The target was a DUF6978 family protein from Schleiferilactobacillus harbinensis.

Target sequence: MIFTSLSDRDVAALIQAIKEFLQNPDFAIPILGRYKNEENVEDRLNGAQYILYSYRGRRASKYSIHLRFSETHLHLIRLCINGSRHHNLDGTVVGVNDLHVYKHHEDTGDIESYAYSLDATPFSDIQGLSEALDKFMEYTINH

Starting minibinder, 63 residues: MTPVERLQEEFNEWFYHFKKAAIAEARKAGASEEQLEALFRSFALIDRAAHMLFNKLDDIDDQ

The predicted pose of the binder on its target:
């Protein structure tokens, strides 16, 4: 399925939809060190397939998690902690801790993974990748 | 800020300007909706590849 021209309402519904892992995930996240994981996720009601990607490099405080469409690799939603500043197409700049959400700009027709600050999100006070992943899955997969 | 983090921020700023210019040029050339969709998909693939690249550079810097 191709998800082009999704409205903000469509995106919110896709984020909130109950999703299933295609096989039982084993996240077994080490306390320290590099970690990378990809899991196949399906939204059967909307007919969408995703990959849930988790990453942590050498620093335990620097990590990211995203859910991307399997067909197009466009990101539905992505959490970045201690990443880098991001420049949105509208010229706004968001800091190193941000939540990216698929956005189709009505006025220009532009599409991007639009960055928001973590204020007023469940991710504003996270201690590490394991907690972040639990909250990310609660936000995007299981309520 | 680490040297890799600085490179990543420089890439993000450069890529923002590149995207703005490429979108403008494509629209000026009369790009169809399908062509613009392909362009945005390509931007997403570049973002993913860049993210992986900077992760690899960060790992090398850790040696």
């Amino acid at each position: 399925m191709i998800f082009t021209s999704l409205s903000d309402r469509d995106v919110a519904a896709l984020i909130q939809a109950i999703k299933e892992f295609l096989q039982n995930p084993d996240f077994a996240i080490p306390i320290l060190g590099r970690y990378k994981n990809e899991e196949n996720v399906e939204d059967r009601l909307n007919g969408a397939q995703y990959i849930l990607y988790s990453y942590r490099g050498r620093r335990a405080s620097k990590y990211s998690i995203h859910l991307r469409f399997s067909e197009t690799h466009l990101h539905l939603i992505r959490l970045c902690i201690n990443g880098s500043r991001h420049h949105n197409l509208d010229g706004t700049v968001v800091g190193v801790n941000d939540l990216h959400v698929y956005k189709h700009h009505e006025d220009t027709g532009d599409i991007e993974s639009y960055a928001y600050s973590l204020d007023a999100t469940p991710f504003s006070d996270i201690q590490g990748l394991s907690e972040a992943l639990d909250k990310f899955m609660e936000y995007t997969i299981n309520h | 800020m680490t040297p890799v983090e600085r490179l990543q921020e420089e890439f993000n700023e450069w890529f923002y300007h590149f995207k703005k210019a490429a979108i403008a040029e494509a629209r000026k050339a009369g790009a169809s909706e399908e062509q613009l969709e392909a362009l945005f998909r390509s931007f997403a693939l570049i973002d993913r590849a860049a993210h992986m690249l900077f992760n690899k550079l960060d790992d090398i810097d850790d040696q």

All structures and effects on binding described here were computed, and none was measured.

In round 1, when it came to Arg27→Asn, predicted binding to the target got worse. Arg27, on the binder's first helix, had formed a salt bridge with target Asp110 and a hydrogen bond to the backbone of target Thr108. Asparagine is shorter and uncharged, so it probably could not do the same job. The variant could not be placed reliably on the target, leaving its contacts unknown, and Arg27 stayed.

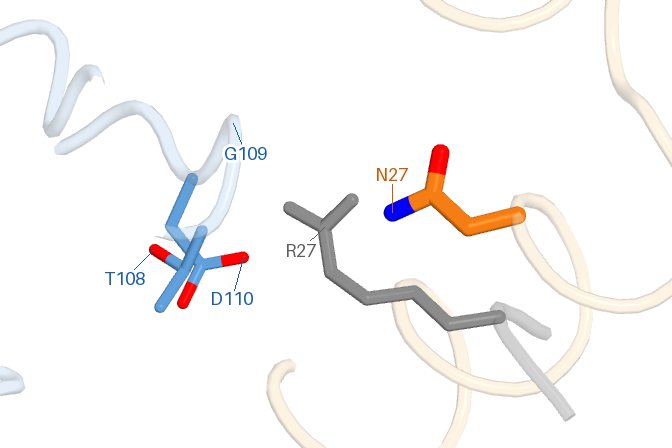
Arg27→Asn near target Thr108 and Asp110, with the old side chain in gray, the new one in orange and target residues in blue. In every panel, a dashed line is a polar contact in that particular model; the text follows the consensus of the predictions, so the two can differ.

In round 2, the sequence containing Asp58→Gly was predicted to bind about as tightly as the starting design. Asp58, on the second helix, had only grazed target Arg59, and glycine made no lasting contact, so there was apparently little to lose. The substitution was not kept.

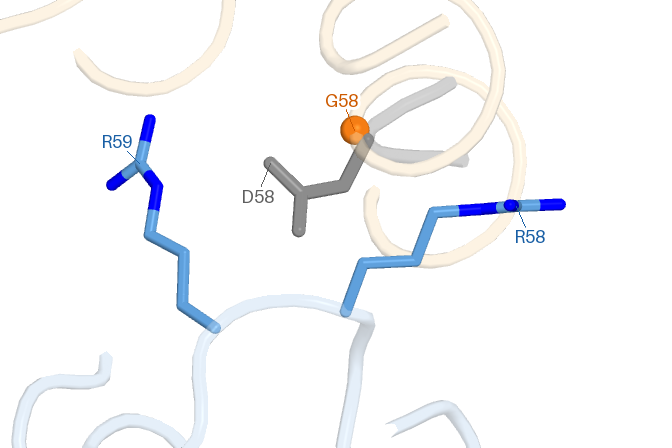
Asp58→Gly beside target Arg58 and Arg59.

The Glu5→Ala substitution in round 3 was roughly neutral for predicted affinity. It removed salt bridges from the first helix to target Arg59 and Lys62 and put nothing in their place. Those pairings may have been worth little, as is common where water competes for charged groups. Glu5 remained.

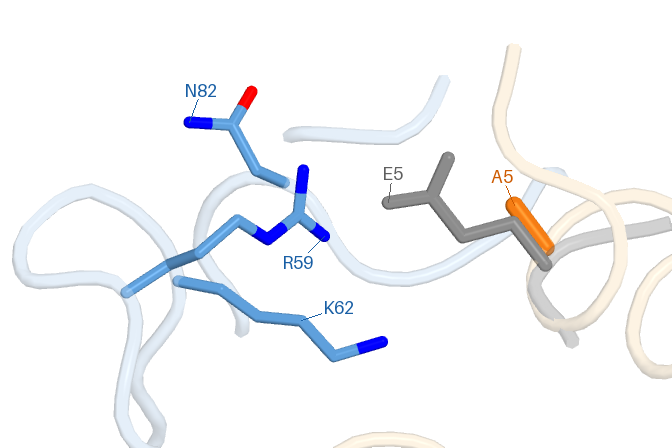
Glu5→Ala with target Arg59, Lys62 and Asn82.

In round 4, the Ala44→Val form was modelled to perform on a par with the starting design. Both side chains rested against target Leu74 from the middle of the second helix, so the extra bulk fitted but found no new partner. Alanine was retained.

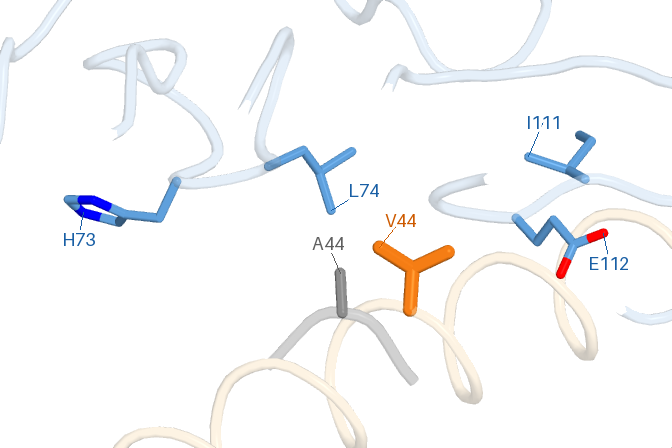
Ala44→Val among target His73, Leu74, Ile111 and Glu112.

As for Arg48→Gly in round 5, the binder ended up with far better predicted binding. Arg48, on the second helix, had paired with target Glu38 but also held its positive charge close to target Arg68. Glycine only brushed target His75 and Arg78, while binder Arg41 and Leu45 settled against target Leu74. Relief from repulsion and crowding probably outweighed the lost salt bridge. This became the best design so far.

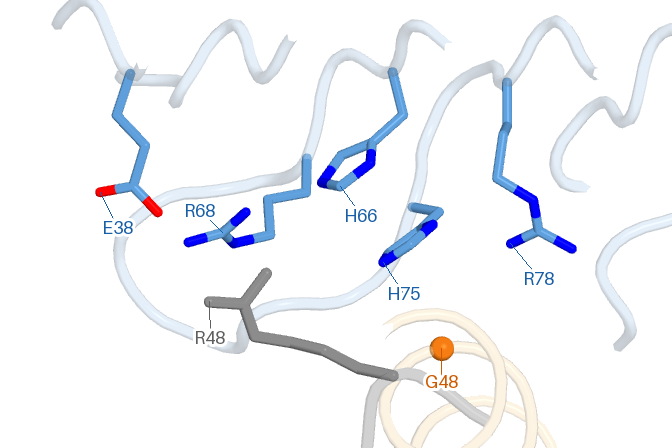
Arg48→Gly facing target Glu38, Arg68, His75 and Arg78.

In round 6, Lys56→His likely made the binder neither tighter nor looser, according to the prediction. Lys56, late in the second helix, had no consistent partner, and histidine only just reached target Lys36. Binder Met52 lost its contact with target His66 at no evident cost, and the substitution was set aside.

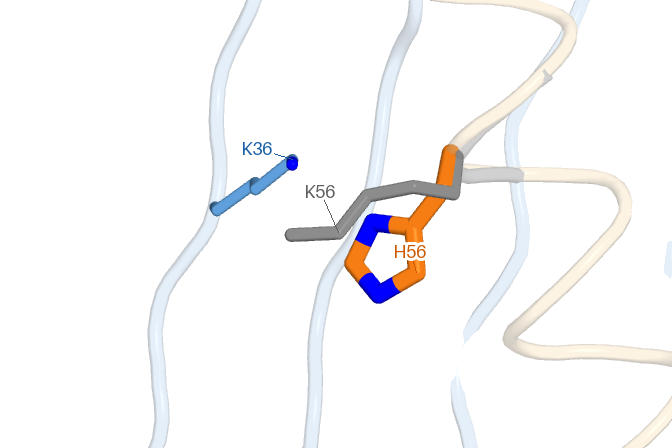
Lys56→His near target Lys36.

With Gly48→Gln in round 7, predicted binding got worse. Glutamine lay against target His73 and His75, but binder Asp47 lost its salt bridge to target Arg78, and binder Met52 and Asp59 came away from target His66 and Tyr55, respectively. Since a neutral side chain also fared worse than glycine, size probably mattered here as well as charge. Gly48 stayed.

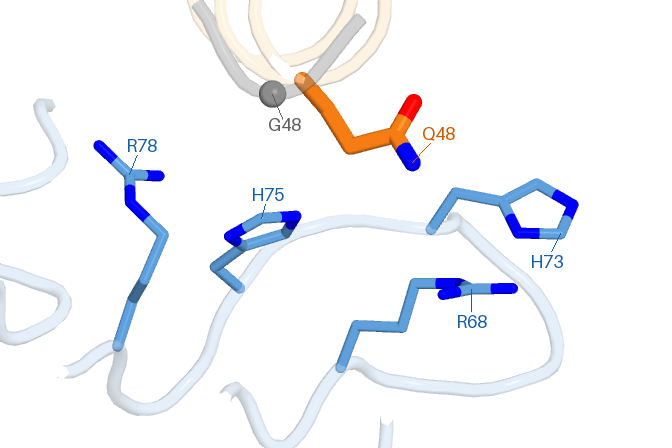
Gly48→Gln with target Arg68, His73, His75 and Arg78.

In round 8, the sequence containing Phe40→Gln was predicted to bind more tightly. The phenylalanine, on the second helix, had lain across target Gly109, Asp110 and Ile111. Glutamine still touched the latter two and added hydrogen bonds to Asp110 and the Ile111 backbone, suggesting that an amide suited this partly polar surface better than an aromatic ring. Binder Lys20 and Ile23 also gained contact with target Leu89. Gln40 joined Gly48 in the best design so far.

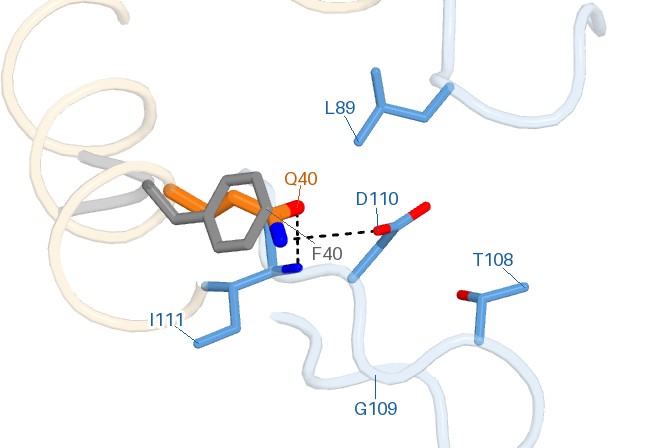
Phe40→Gln beside target Leu89, Gly109, Asp110 and Ile111.

The Ile23→Leu + Glu37→His + Asp62→Tyr combination in round 9 left predicted affinity about the same. On the second helix, His37 kept the contact with target Ile111 and added a hydrogen bond to the target Gly109 backbone. However, Leu23 on the first helix scarcely reached target Leu89, and Tyr62 near the C-terminus gave up a salt bridge to target Arg34 and a hydrogen bond to the target Arg58 backbone. Gains and losses may have cancelled, and none of the three was kept.

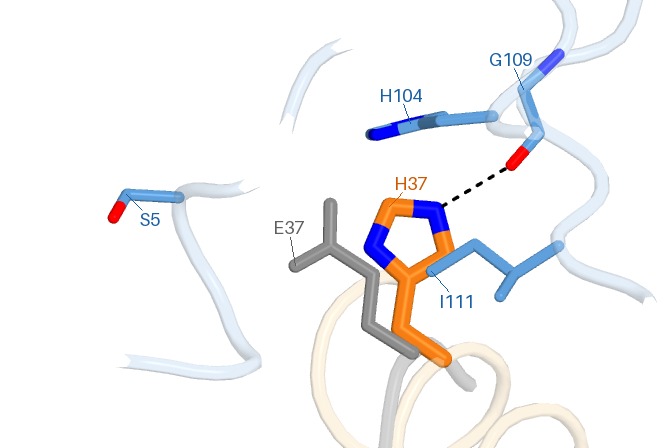
Glu37→His with target Ser5, His104, Gly109 and Ile111.

In round 10, the Met52→Tyr form performed worse in the prediction than the best design so far. Met52, on the second helix, had fitted against target Tyr53 and His66, whereas tyrosine touched only Tyr53. Hydrogen bonds from binder Glu9 to target Ser84 and from binder Asp47 to target Ser113 also disappeared. A rigid ring probably followed this surface less well than flexible methionine, which was retained.

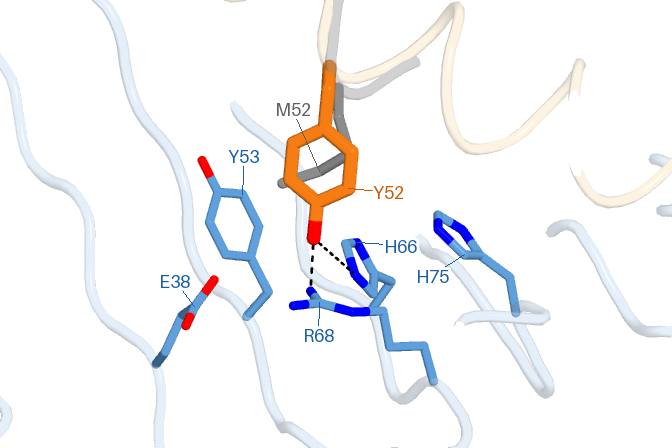
Met52→Tyr near target Tyr53, His66 and Arg68.

As for Ala44→Val, tried again in round 11 alongside Gly48 and Gln40, the binder was expected to bind about as well as before. Alanine now touched target Tyr102, and valine extended that to target Leu74, Ile111 and Glu112, while binder Asp59 lost a backbone hydrogen bond to target Arg34. The broader packing brought no clear benefit, and valine was not adopted in this round.

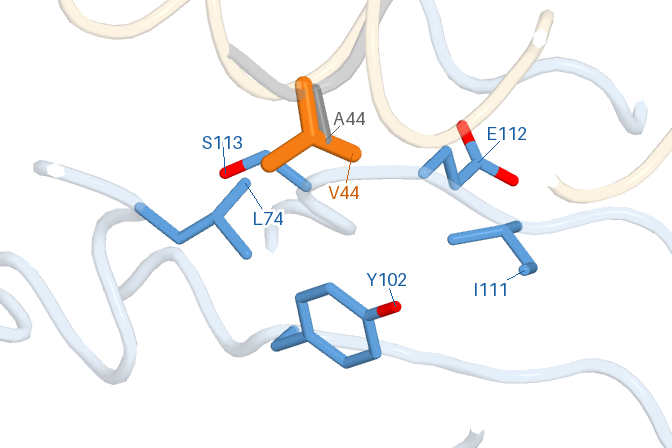
Ala44→Val among target Leu74, Tyr102, Ile111 and Glu112.

In round 12, Asp59→Glu left the modelled binder neither tighter nor looser. Near the end of the second helix, aspartate had formed salt bridges with target Arg34 and Lys36 and a hydrogen bond with target Tyr55. The longer glutamate kept the Lys36 bridge but merely leaned on Arg34. Binder Asp58 took up a hydrogen bond to Tyr55, perhaps compensating. Asp59 stayed.

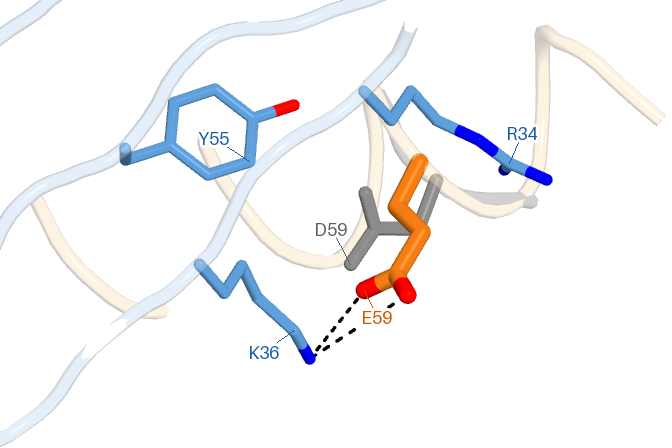
Asp59→Glu with target Arg34, Lys36 and Tyr55.

When it came to Glu37→Leu + Asn55→Phe + Asp59→Tyr in round 13, predicted binding got far worse. Leu37 sat against target Thr4 and Ser5 instead of Ile111. Further along the second helix, Phe55 spread over a patch including target Lys62, Tyr63 and Cys80 but lost the backbone hydrogen bond to target Tyr55. Tyr59 traded the salt bridges to target Arg34 and Lys36 for contact with target Arg58. The whole binder shifted, and its Glu9 and Asn12 lost hydrogen bonds to the target loop carrying Ser84 and Arg85. The larger, less polar side chains may have displaced it, though no single substitution could be blamed. All three were dropped.

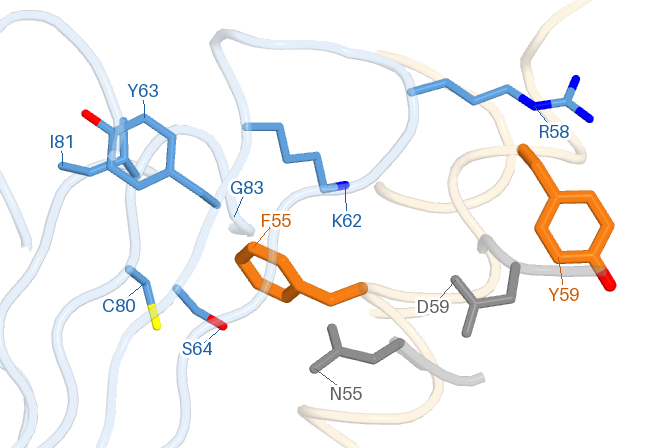
Asn55→Phe + Asp59→Tyr near target Arg58, Lys62, Tyr63, Ser64 and Cys80.

In round 14, the sequence containing Gln40→Glu + Arg41→Leu + His51→Asp bound with essentially unchanged predicted tightness. Along the second helix, Glu40 kept the hydrogen bond to the target Ile111 backbone but brought a negative charge close to target Asp110, which lost its salt bridge with binder Arg27. Leu41 touched target Leu74 in place of Ile111, and Asp51 exchanged a hydrogen bond to target Ser64 for a salt bridge with target Arg78. The charge effects may have balanced, and the set was not carried forward.

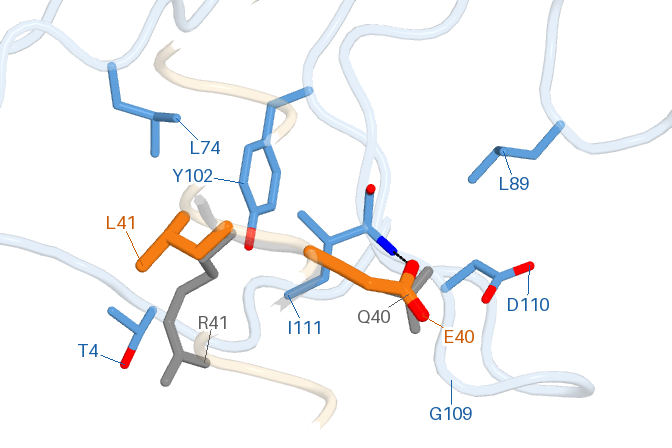
Gln40→Glu + Arg41→Leu with target Leu74, Asp110 and Ile111.

The Glu9→Asp substitution in round 15 had little effect on computed affinity. The shorter acid, on the first helix, lost touch with target Ser84 but kept both the salt bridge to target Arg85 and the hydrogen bond to its backbone, which apparently sufficed. Glu9 remained.

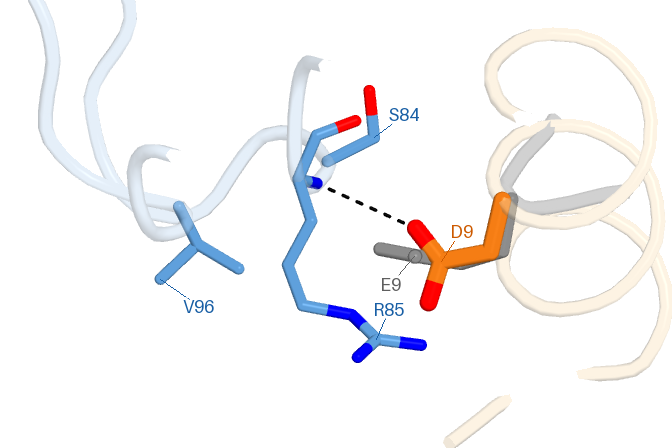
Glu9→Asp beside target Ser84 and Arg85.

In round 16, the Arg41→Val + Ala44→Val + Asp58→Tyr form was predicted to perform better than the best design so far. Val41 preserved the contact with target Ile111 without arginine's charge, and Val44 nestled among target Leu74, Tyr102, Ile111 and Glu112. Tyr58 lay against target Lys62, which aspartate had only skimmed. The gain came despite losing the salt bridge from binder Glu5 to target Lys62 and the hydrogen bond from binder Gln40 to target Asp110. Val44 alone had been neutral, so the benefit presumably required one or both of the other substitutions. All three were kept.

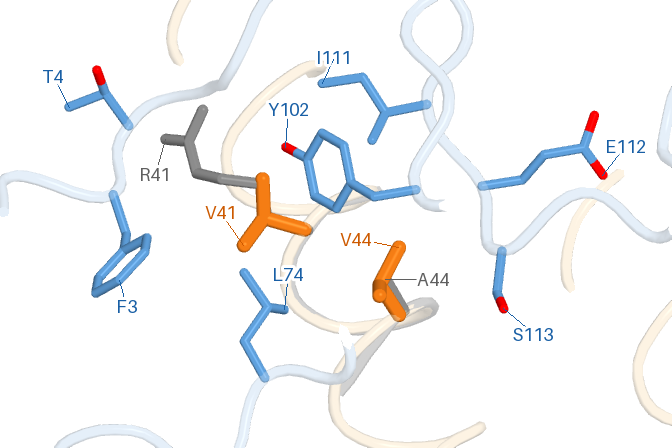
Arg41→Val + Ala44→Val among target Leu74, Tyr102, Ile111 and Glu112.

The best design overall carried Phe40→Gln + Arg41→Val + Ala44→Val + Arg48→Gly + Asp58→Tyr. It ranked far above the start in predicted binding, and its interface was modelled with confidence.

Final sequence: MTPVERLQEEFNEWFYHFKKAAIAEARKAGASEEQLEALQVSFVLIDGAAHMLFNKLYDIDDQ

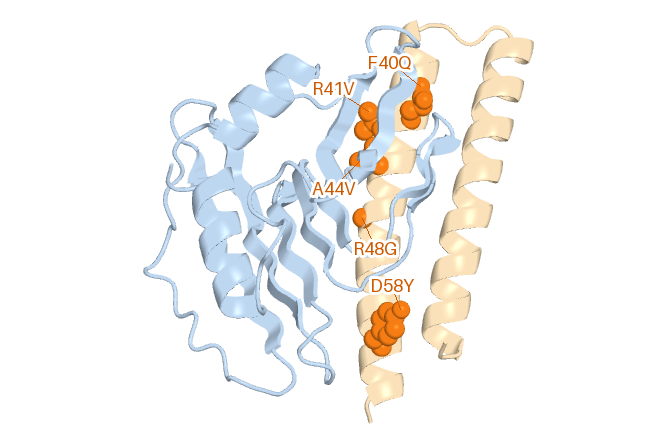
The whole final complex, with the target in pale blue, the binder in pale orange and side chains that differ from the start as orange spheres.

Above all, the predictions favored glycine at binder position 48, opposite target Arg68, His75 and Arg78. At position 40 they favored a polar side chain able to hydrogen-bond to the target Ile111 backbone. Compact nonpolar residues at 41 and 44, by target Leu74, Tyr102 and Ile111, did well together with Tyr58, and flexible Met52 suited target Tyr53 and His66. The second helix also carried polar contacts, from Asp47 to target Arg78, Asn55 to target Tyr55 and Asp59 to target Lys36.

On the first helix, the predictions favored keeping Arg27 opposite target Asp110, although one variant lost that salt bridge without a net penalty, and they accepted either acid at position 9 beside target Arg85. Binder Asn12 hydrogen-bonded to target Ser84 and Arg85, and binder Tyr16 covered target His87 to Leu89, but neither was varied. Binder positions 5 and 56 tolerated the substitutions tried. The predictions argued against arginine or glutamine at 48, asparagine at 27, tyrosine at 52, and the combination of leucine at 37 with aromatic rings at 55 and 59.